# Side-chain swaps in a minibinder against peptidoglycan recognition protein 1

The binder covered a surface of peptidoglycan recognition protein 1, from Ovalentaria, formed by a helix and several neighbouring loops and rich in histidines. The binder, a 77-residue miniprotein, met this surface with its helix 2, helix 4 and C-terminal loop. All structures and effects on binding described here came from computational prediction, not from laboratory measurement.

Target sequence: MEQTVNIVSRLQWGAAAPKQKEALKGSAQRVVIHHTALQNCRGLPDSKEHLVSIQSMHMNQRGFDDIGYNFLIGGDGTVFEGRGWGVVGAHTKGHNQDSLGIAFMGNFNSDKLTEEALRSVKGLLLSGVSQNYIDPEFVLYGHRDLASTQCPGDNVYAALSHLRSGA

Starting binder: QITAEEFLEFLYKNLSKKELDRNLLMIVDYMLKKYGKKELREAAESFFKKNGSEERLKQFKDLMDELANFDFSEKDR

Backbone model:
Amino acid sequence: MEQTVNIVSRLQWGAAAPKQKEALKGSAQRVVIHHTALQNCRGLPDSKEHLVSIQSMHMNQRGFDDIGYNFLIGGDGTVFEGRGWGVVGAHTKGHNQDSLGIAFMGNFNSDKLTEEALRSVKGLLLSGVSQNYIDPEFVLYGHRDLASTQCPGDNVYAALSHLRSGA
Amino acid sequence: QITAEEFLEFLYKNLSKKELDRNLLMIVDYMLKKYGKKELREAAESFFKKNGSEERLKQFKDLMDELANFDFSEKDR
């Protein structure tokens, strides 16, 4: 397993089927980083419960077709499939059509970003570029760059400079 | 006719910590829709200060901020 990112599939975490899927037109030109603002998850059982809860709120209370993020990343570095590659997300109002949304699972106004999670998002971005799902000249944003919000939390936002310099 | 603060009192009297944590996202979203941002914020500040739970107050406020930015149009699904 030399360059693969291990992604926990929708089936593995128990996702409901999406109502519909809209394909991204070409590679994503932008990547937008979020946090969930929920309690930090440490391991698969906690993460599965949070993913199901997020998906349910998004689909049943907000009317989305699916969980809004393309991928989510747990505190131990586990990457979870949300909408996945090549699908338009619902994560940043007015900015979904050409982007991927990646959410760190936790509240990063207070929690620290783990080294595992940072390595995982770097690996995920490189994999996406390698597979042509992400434009090699993509622009990386935090949610707060595009909306009036504290998301992705100060501790994740501060780390984005490392992603830009080492992506 | 139950106020946001009375609803919080009911939830915290009747749900365990684990049940509250498991359902927090759904609860905050429901209350945000039912009471609006201002009333919910005021109720949370009042309730959690009375009960000495500054950490819960922060969780509530931060989650409200996140949920407010997921109010999309029908075209952003």

Each step was made on, and compared with, the best design so far, called the template. Swaps always refer to the binder.

## The C-terminal loop and the flanking helices

Step 1 was E66D+F70I. Glu66 in helix 4 had touched target Ala37 and hydrogen-bonded to target Tyr69, while Phe70 in the loop lay among target His58, Phe64, Tyr69 and His91. The variant was predicted to be a weaker binder than the template and was dropped. Asp66 bonded to target His143 and Thr149 instead, and Ile70 kept only target Phe64. Lost aromatic packing was a plausible cause, although the two swaps were not separated.

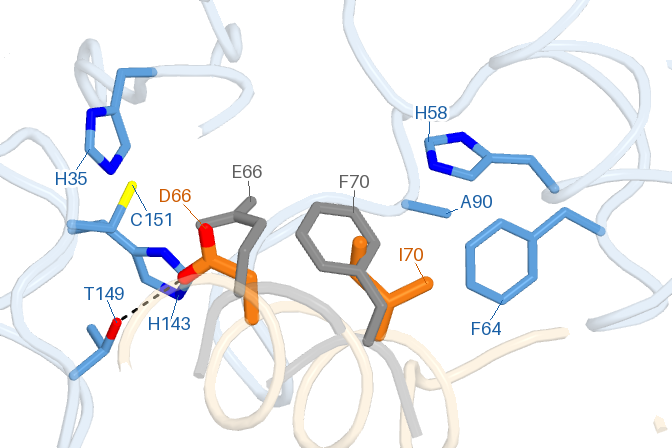
E66D+F70I near target His58, Phe64, His143 and Thr149, with old side chains gray, new ones orange and target residues blue. Each close-up shows one of several predicted models, with close polar atoms joined by dashes; the text goes by what most predictions agree on, which may be fewer bonds.

Step 2, M26I, replaced a helix 2 methionine that rested against target Met57 and Gln61. The resulting binder was predicted to hold the target about as well as the template, which was retained. Ile26 only grazed target Ser53 and Gln61, suggesting that the methionine's packing contributed little.

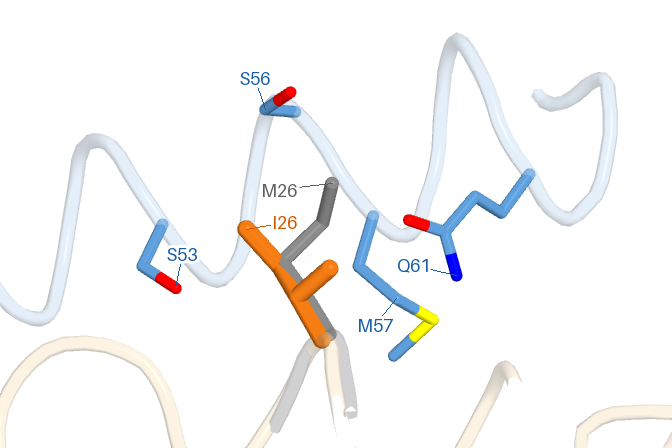
M26I beside target Ser53, Met57 and Gln61.

Step 3 made D29V in helix 2. Asp29 had touched target Met57, hydrogen-bonded to target Gln61 and formed a salt bridge with target Arg62. The swap was predicted to hurt binding and was discarded. Valine still touched Met57 and Gln61 but could form neither polar bond, and binder Phe72 lost part of its packing. The carboxylate probably helped to anchor this helix.

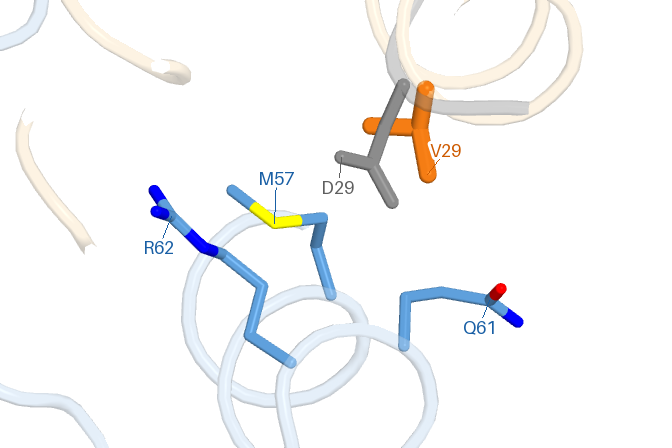
D29V with target Met57, Gln61 and Arg62.

Step 4 was F72Q, at a loop phenylalanine that covered target Phe64 and the stretch from Ala90 to Lys93. This variant was modelled as a weaker binder and was not kept. Gln72 reached only target Phe64 and Ala90, and binder Arg77 lost its backbone bonds to target Asp65 and Arg83. The patch appeared to need nonpolar cover, which in this template came from the phenylalanine.

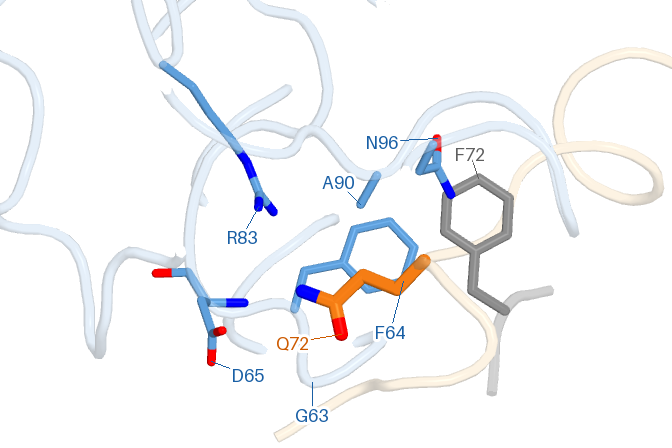
F72Q near target Phe64, Asp65, Arg83 and Ala90, with the old binder laid onto the new pose.

## Helix 2 and helix 4

Step 5, K33L, changed a helix 2 lysine that hydrogen-bonded to the backbone of target Gln61 and lay close to the positively charged target Arg62. With this swap the binder was predicted to bind more tightly, and it became the template. Leu33 settled against Arg62. Relief of repulsion between like charges probably outweighed the lost hydrogen bond.

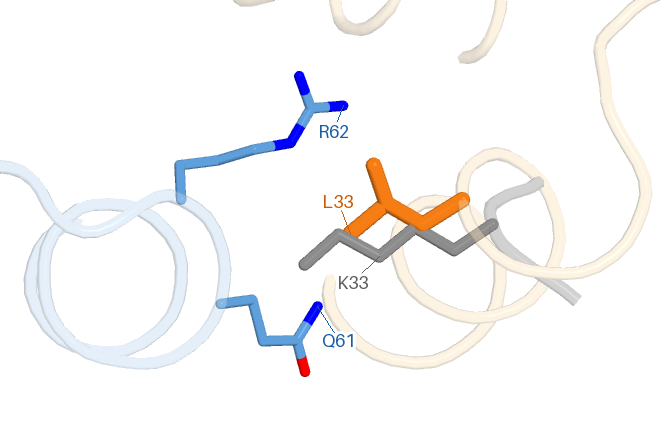
K33L beside target Gln61 and Arg62.

Step 6 made N69A in helix 4, where Asn69 touched target His143 and Thr149 and hydrogen-bonded to the latter. The swap was predicted to help binding and was carried forward. Ala69 made only light contact with the same residues, so the contacts did not explain the gain. Alanine's preference for helices, or the removal of a partly buried amide, may have contributed.

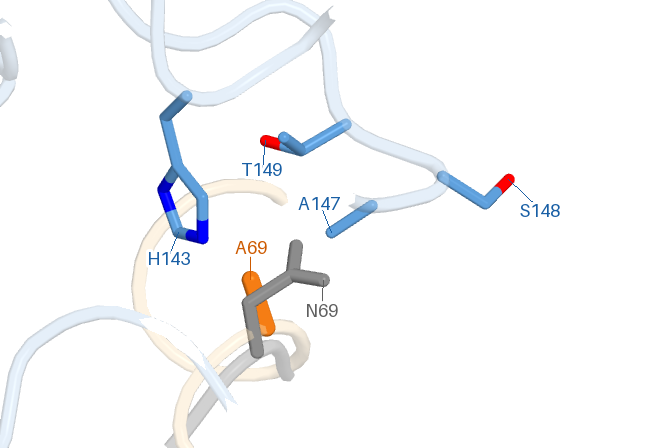
N69A near target His143, Ser148 and Thr149.

Step 7 was D62Y+A68G, both in helix 4. Asp62 had hydrogen-bonded to target Asn107 and Asn109, whereas Ala68 had no stable contact. The variant was predicted to be a far weaker binder, and the template stood. Tyr62 bonded to target His35 and Asn107 but not Asn109, and Gly68 remained out of contact. Binder Leu25 and Leu63 both lost packing. The bulky ring may have displaced the helices, or glycine may have destabilized helix 4.

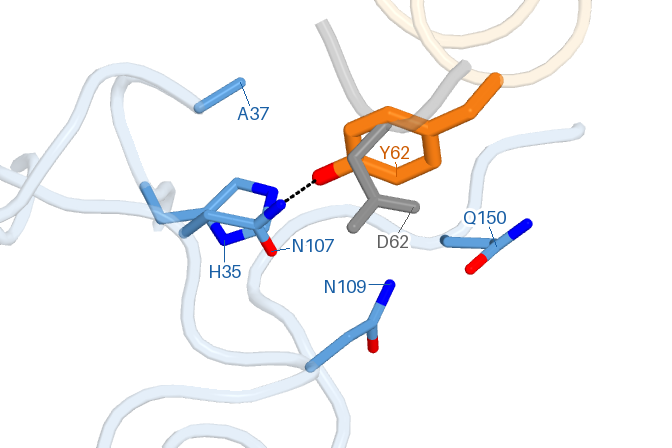
D62Y with target His35, Asn107, Asn109 and Gln150.

Step 8, M26F, returned to the methionine lying against target Met57 and Gln61. The modelled binder held the target much as the template did and was not adopted. Phe26 lay along target Ser53, Ser56 and Met57. Together with M26I, this suggested a position tolerant of different hydrophobic shapes.

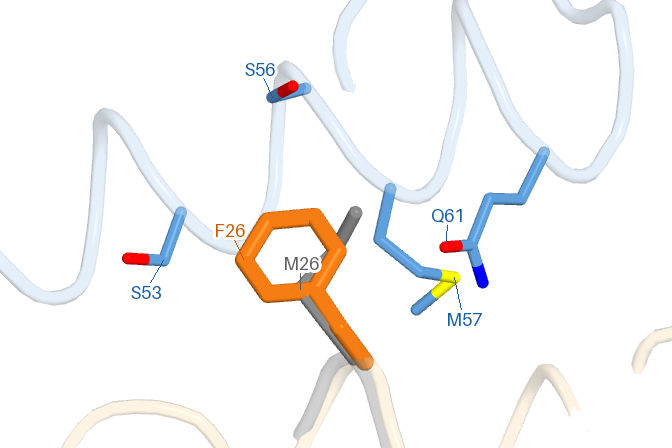
M26F along target Ser53, Ser56, Met57 and Gln61.

## The loop and the surface around target Arg62

Step 9 made D71P+S73T in the loop. The backbone of Asp71 had hydrogen-bonded to target Lys93, and Ser73 had no lasting contact. The pair was predicted to help binding and entered the template. Pro71 formed a backbone bond to target Arg62 and covered target Phe64 and Ala90 through Lys93, the patch formerly held by binder Phe72. That phenylalanine now lay against target Arg62 and Lys93, which Thr73 approached only in a light contact with Arg62 and nearby Phe64. Proline may have stiffened the loop in a favorable shape, but neither swap was tested alone.

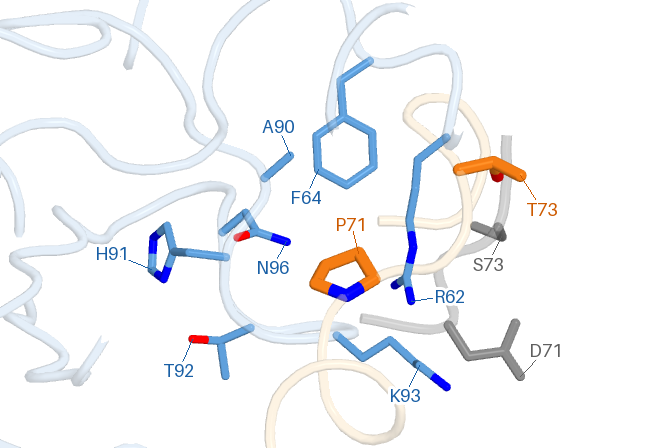
D71P+S73T with target Arg62, Phe64 and Ala90 through Lys93.

Step 10 was L33Q, at a leucine that by then only brushed target Gln61 and Arg62. The variant was predicted to be essentially no different in binding, so leucine stayed. Gln33 made similarly faint contact. This supported the inference that K33L had helped by removing a charge more than by adding a hydrophobic group.

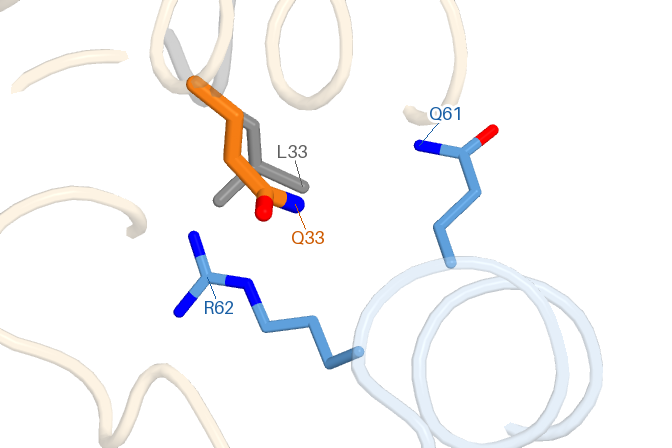
L33Q near target Gln61 and Arg62.

Step 11, L63F+A68I, enlarged two helix 4 residues. Leu63 had rested on target Ala37 and Leu38, and Ala68 lay at the fringe of target Lys93. This binder was predicted to bind far more loosely and was set aside. Phe63 kept the same partners and Ile68 had no stable contact, leaving the loss unexplained by the contacts. Crowding at position 63 or a disturbed helix at position 68 was possible.

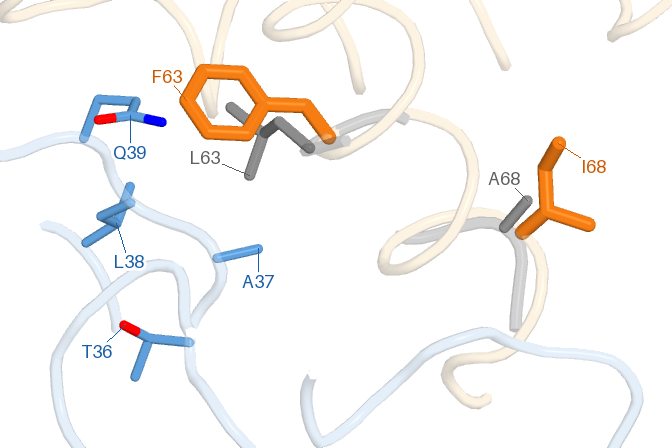
L63F+A68I, shown with target Thr36, Ala37, Leu38 and Gln39.

Step 12 made E74L in the loop. Glu74 had touched target Phe64, formed a salt bridge with target Arg83 and bonded to the backbone of target Asp65, despite sharing that residue's charge. The swap was predicted to hurt binding and was rejected. Leu74 only skimmed Phe64 and Asp65, and binder Arg77 lost its hold on target Gly89 and Ala90. The glutamate's polar bonds probably secured the end of the loop.

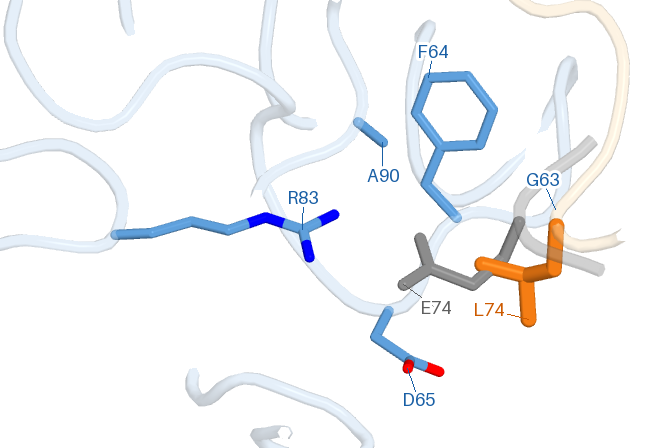
E74L with target Phe64, Asp65 and Arg83.

Step 13 was F70W, at the loop residue enclosed by target His58, Phe64, Tyr69, Ala90 and His91. The variant was computed to be a far weaker binder and was dropped. Trp70 kept its backbone bond to target Arg62, but its packing was reduced to target His58 and Arg62. The larger ring apparently did not fit the pocket, and the smaller isoleucine of step 1 had also filled it poorly.

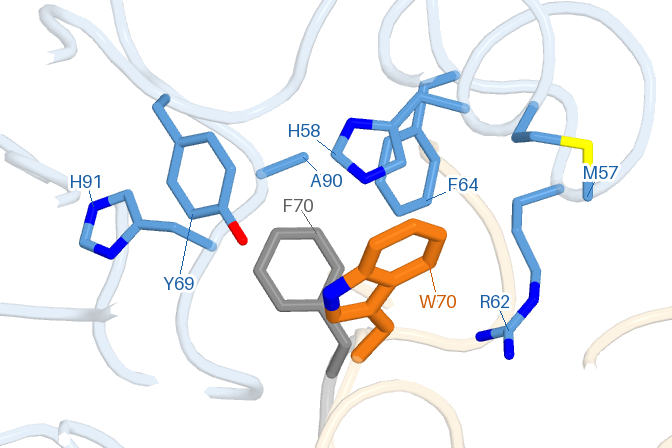
F70W among target His58, Arg62, Phe64, Tyr69 and His91.

## Charged contacts along the helices

Step 14 was E66A+F72E. Glu66 had touched target Ala37 and Cys151 and bonded to target Tyr69, while Phe72 lay against target Arg62 and Lys93. The binder was predicted to hold the target about as tightly as the template, which stayed in place. Both new side chains made only marginal contact. Unless the swaps offset each other, the Glu66 bond was dispensable, and Phe72 mattered less once binder Pro71 covered its former patch.

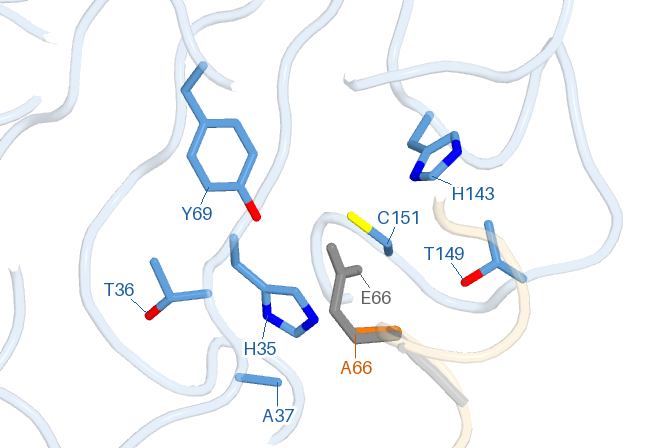
E66A near target Ala37, Tyr69, Thr149 and Cys151.

Step 15 made R22K+L33Q in helix 2. Arg22 had formed a salt bridge with target Glu49, and Leu33 brushed target Gln61 and Arg62. The pair was predicted to leave binding about unchanged and was not carried forward. Lys22 only grazed target Glu49 and Ser53, while Gln33 bonded to the backbone of target Gln61. Since L33Q alone had been neutral, the salt bridge seemed to contribute little.

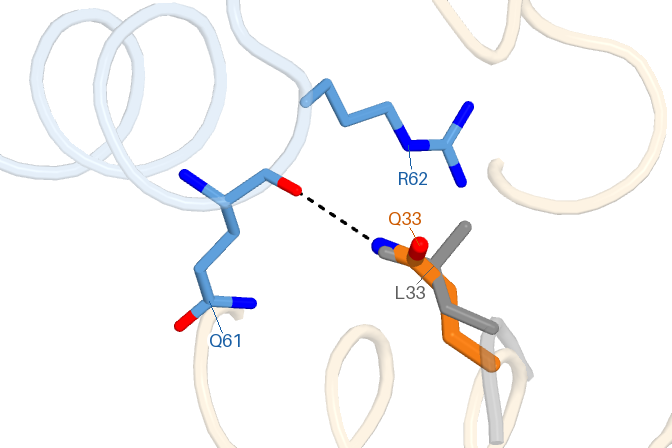
L33Q beside target Gln61 and Arg62.

Step 16 was D65N+P71T. Binder Asp65 in helix 4 had hydrogen-bonded to target Thr149 and the backbone of target Gln150, and Pro71 covered target Phe64 and Ala90 through Lys93. The variant was predicted to be a far weaker binder and was discarded. Asn65 had no stable contact, and Thr71 merely brushed target Arg62. Two separate footholds were lost together, and either could have accounted for the decline.

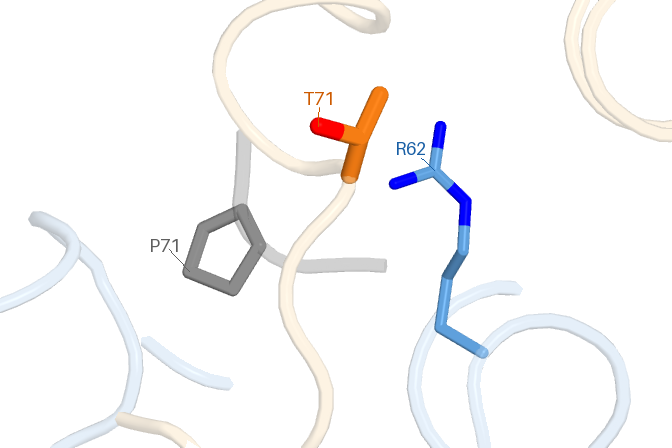
P71T near target Arg62, with the old binder laid onto the new pose.

Step 17, E66K, reversed the charge of the glutamate that touched target Ala37 and Cys151 and bonded to target Tyr69. This binder was predicted to bind far more loosely and was not kept. It could not be placed reliably on the target, so its contacts were unknown. Because alanine had been tolerated in step 14, lysine's positive charge or length in this histidine-lined site was a likelier cause than the missing glutamate.

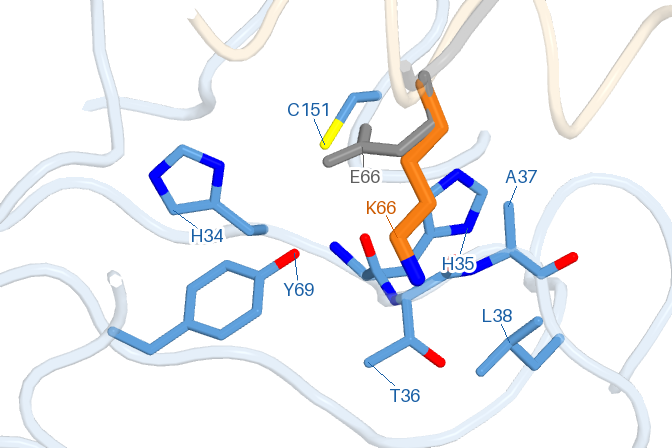
E66K near target His34, His35, Ala37 and Tyr69, with the variant laid onto the earlier design's pose.

Step 18 made R22Y, replacing the helix 2 arginine paired with target Glu49. The swap was predicted to hurt binding severely, and the template was retained. Tyr22 lay against target Leu38, His50, Ser53 and Ile54 and bonded to His50. However, binder Leu25 lost target Ile54, and binder Asp62 lost its bonds to target Asn107 and Asn109. As lysine had been tolerated without the salt bridge, the ring probably shifted the binder away from better contacts.

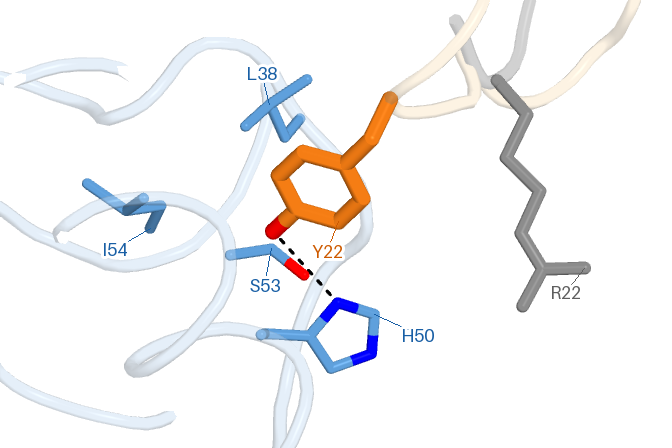
R22Y with target Leu38, His50, Ser53 and Ile54, with the old binder laid onto the new pose.

## The interface as a whole

The best design carried K33L+N69A+D71P+S73T. It was predicted to bind far better than the starting design, with a confidently modelled interface.

Final binder: QITAEEFLEFLYKNLSKKELDRNLLMIVDYMLLKYGKKELREAAESFFKKNGSEERLKQFKDLMDELAAFPFTEKDR

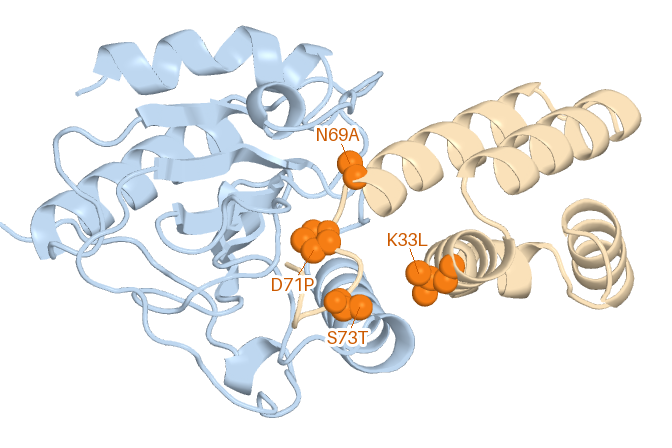
The final complex, with the target pale blue, the binder pale orange and side chains that differ from the start as orange spheres.

In the binder's loop, the predictions favored phenylalanine at position 70 for the pocket between target His58, Phe64, Tyr69 and His91. They also favored nonpolar cover over target Ala90 through Lys93, best supplied by Pro71 in a design that also carried Thr73. Acidic side chains suited binder positions 29 and 74, opposite target Arg62 and Arg83. Binder Asp62, Leu63 and Asp65 appeared worth keeping, although each was changed only in a pair.

Elsewhere on the binder, the predictions favored an uncharged residue at position 33, alanine over asparagine at 69, and arginine or lysine at 22. Position 26 accepted several hydrophobic side chains, and position 72 seemed permissive once Pro71 was present. The models disfavored lysine at 33 or 66, tryptophan at 70 and tyrosine at 22, and both pairs that altered Ala68 fared badly. Overall, they favored matched charges and closely fitting side chains over added bulk.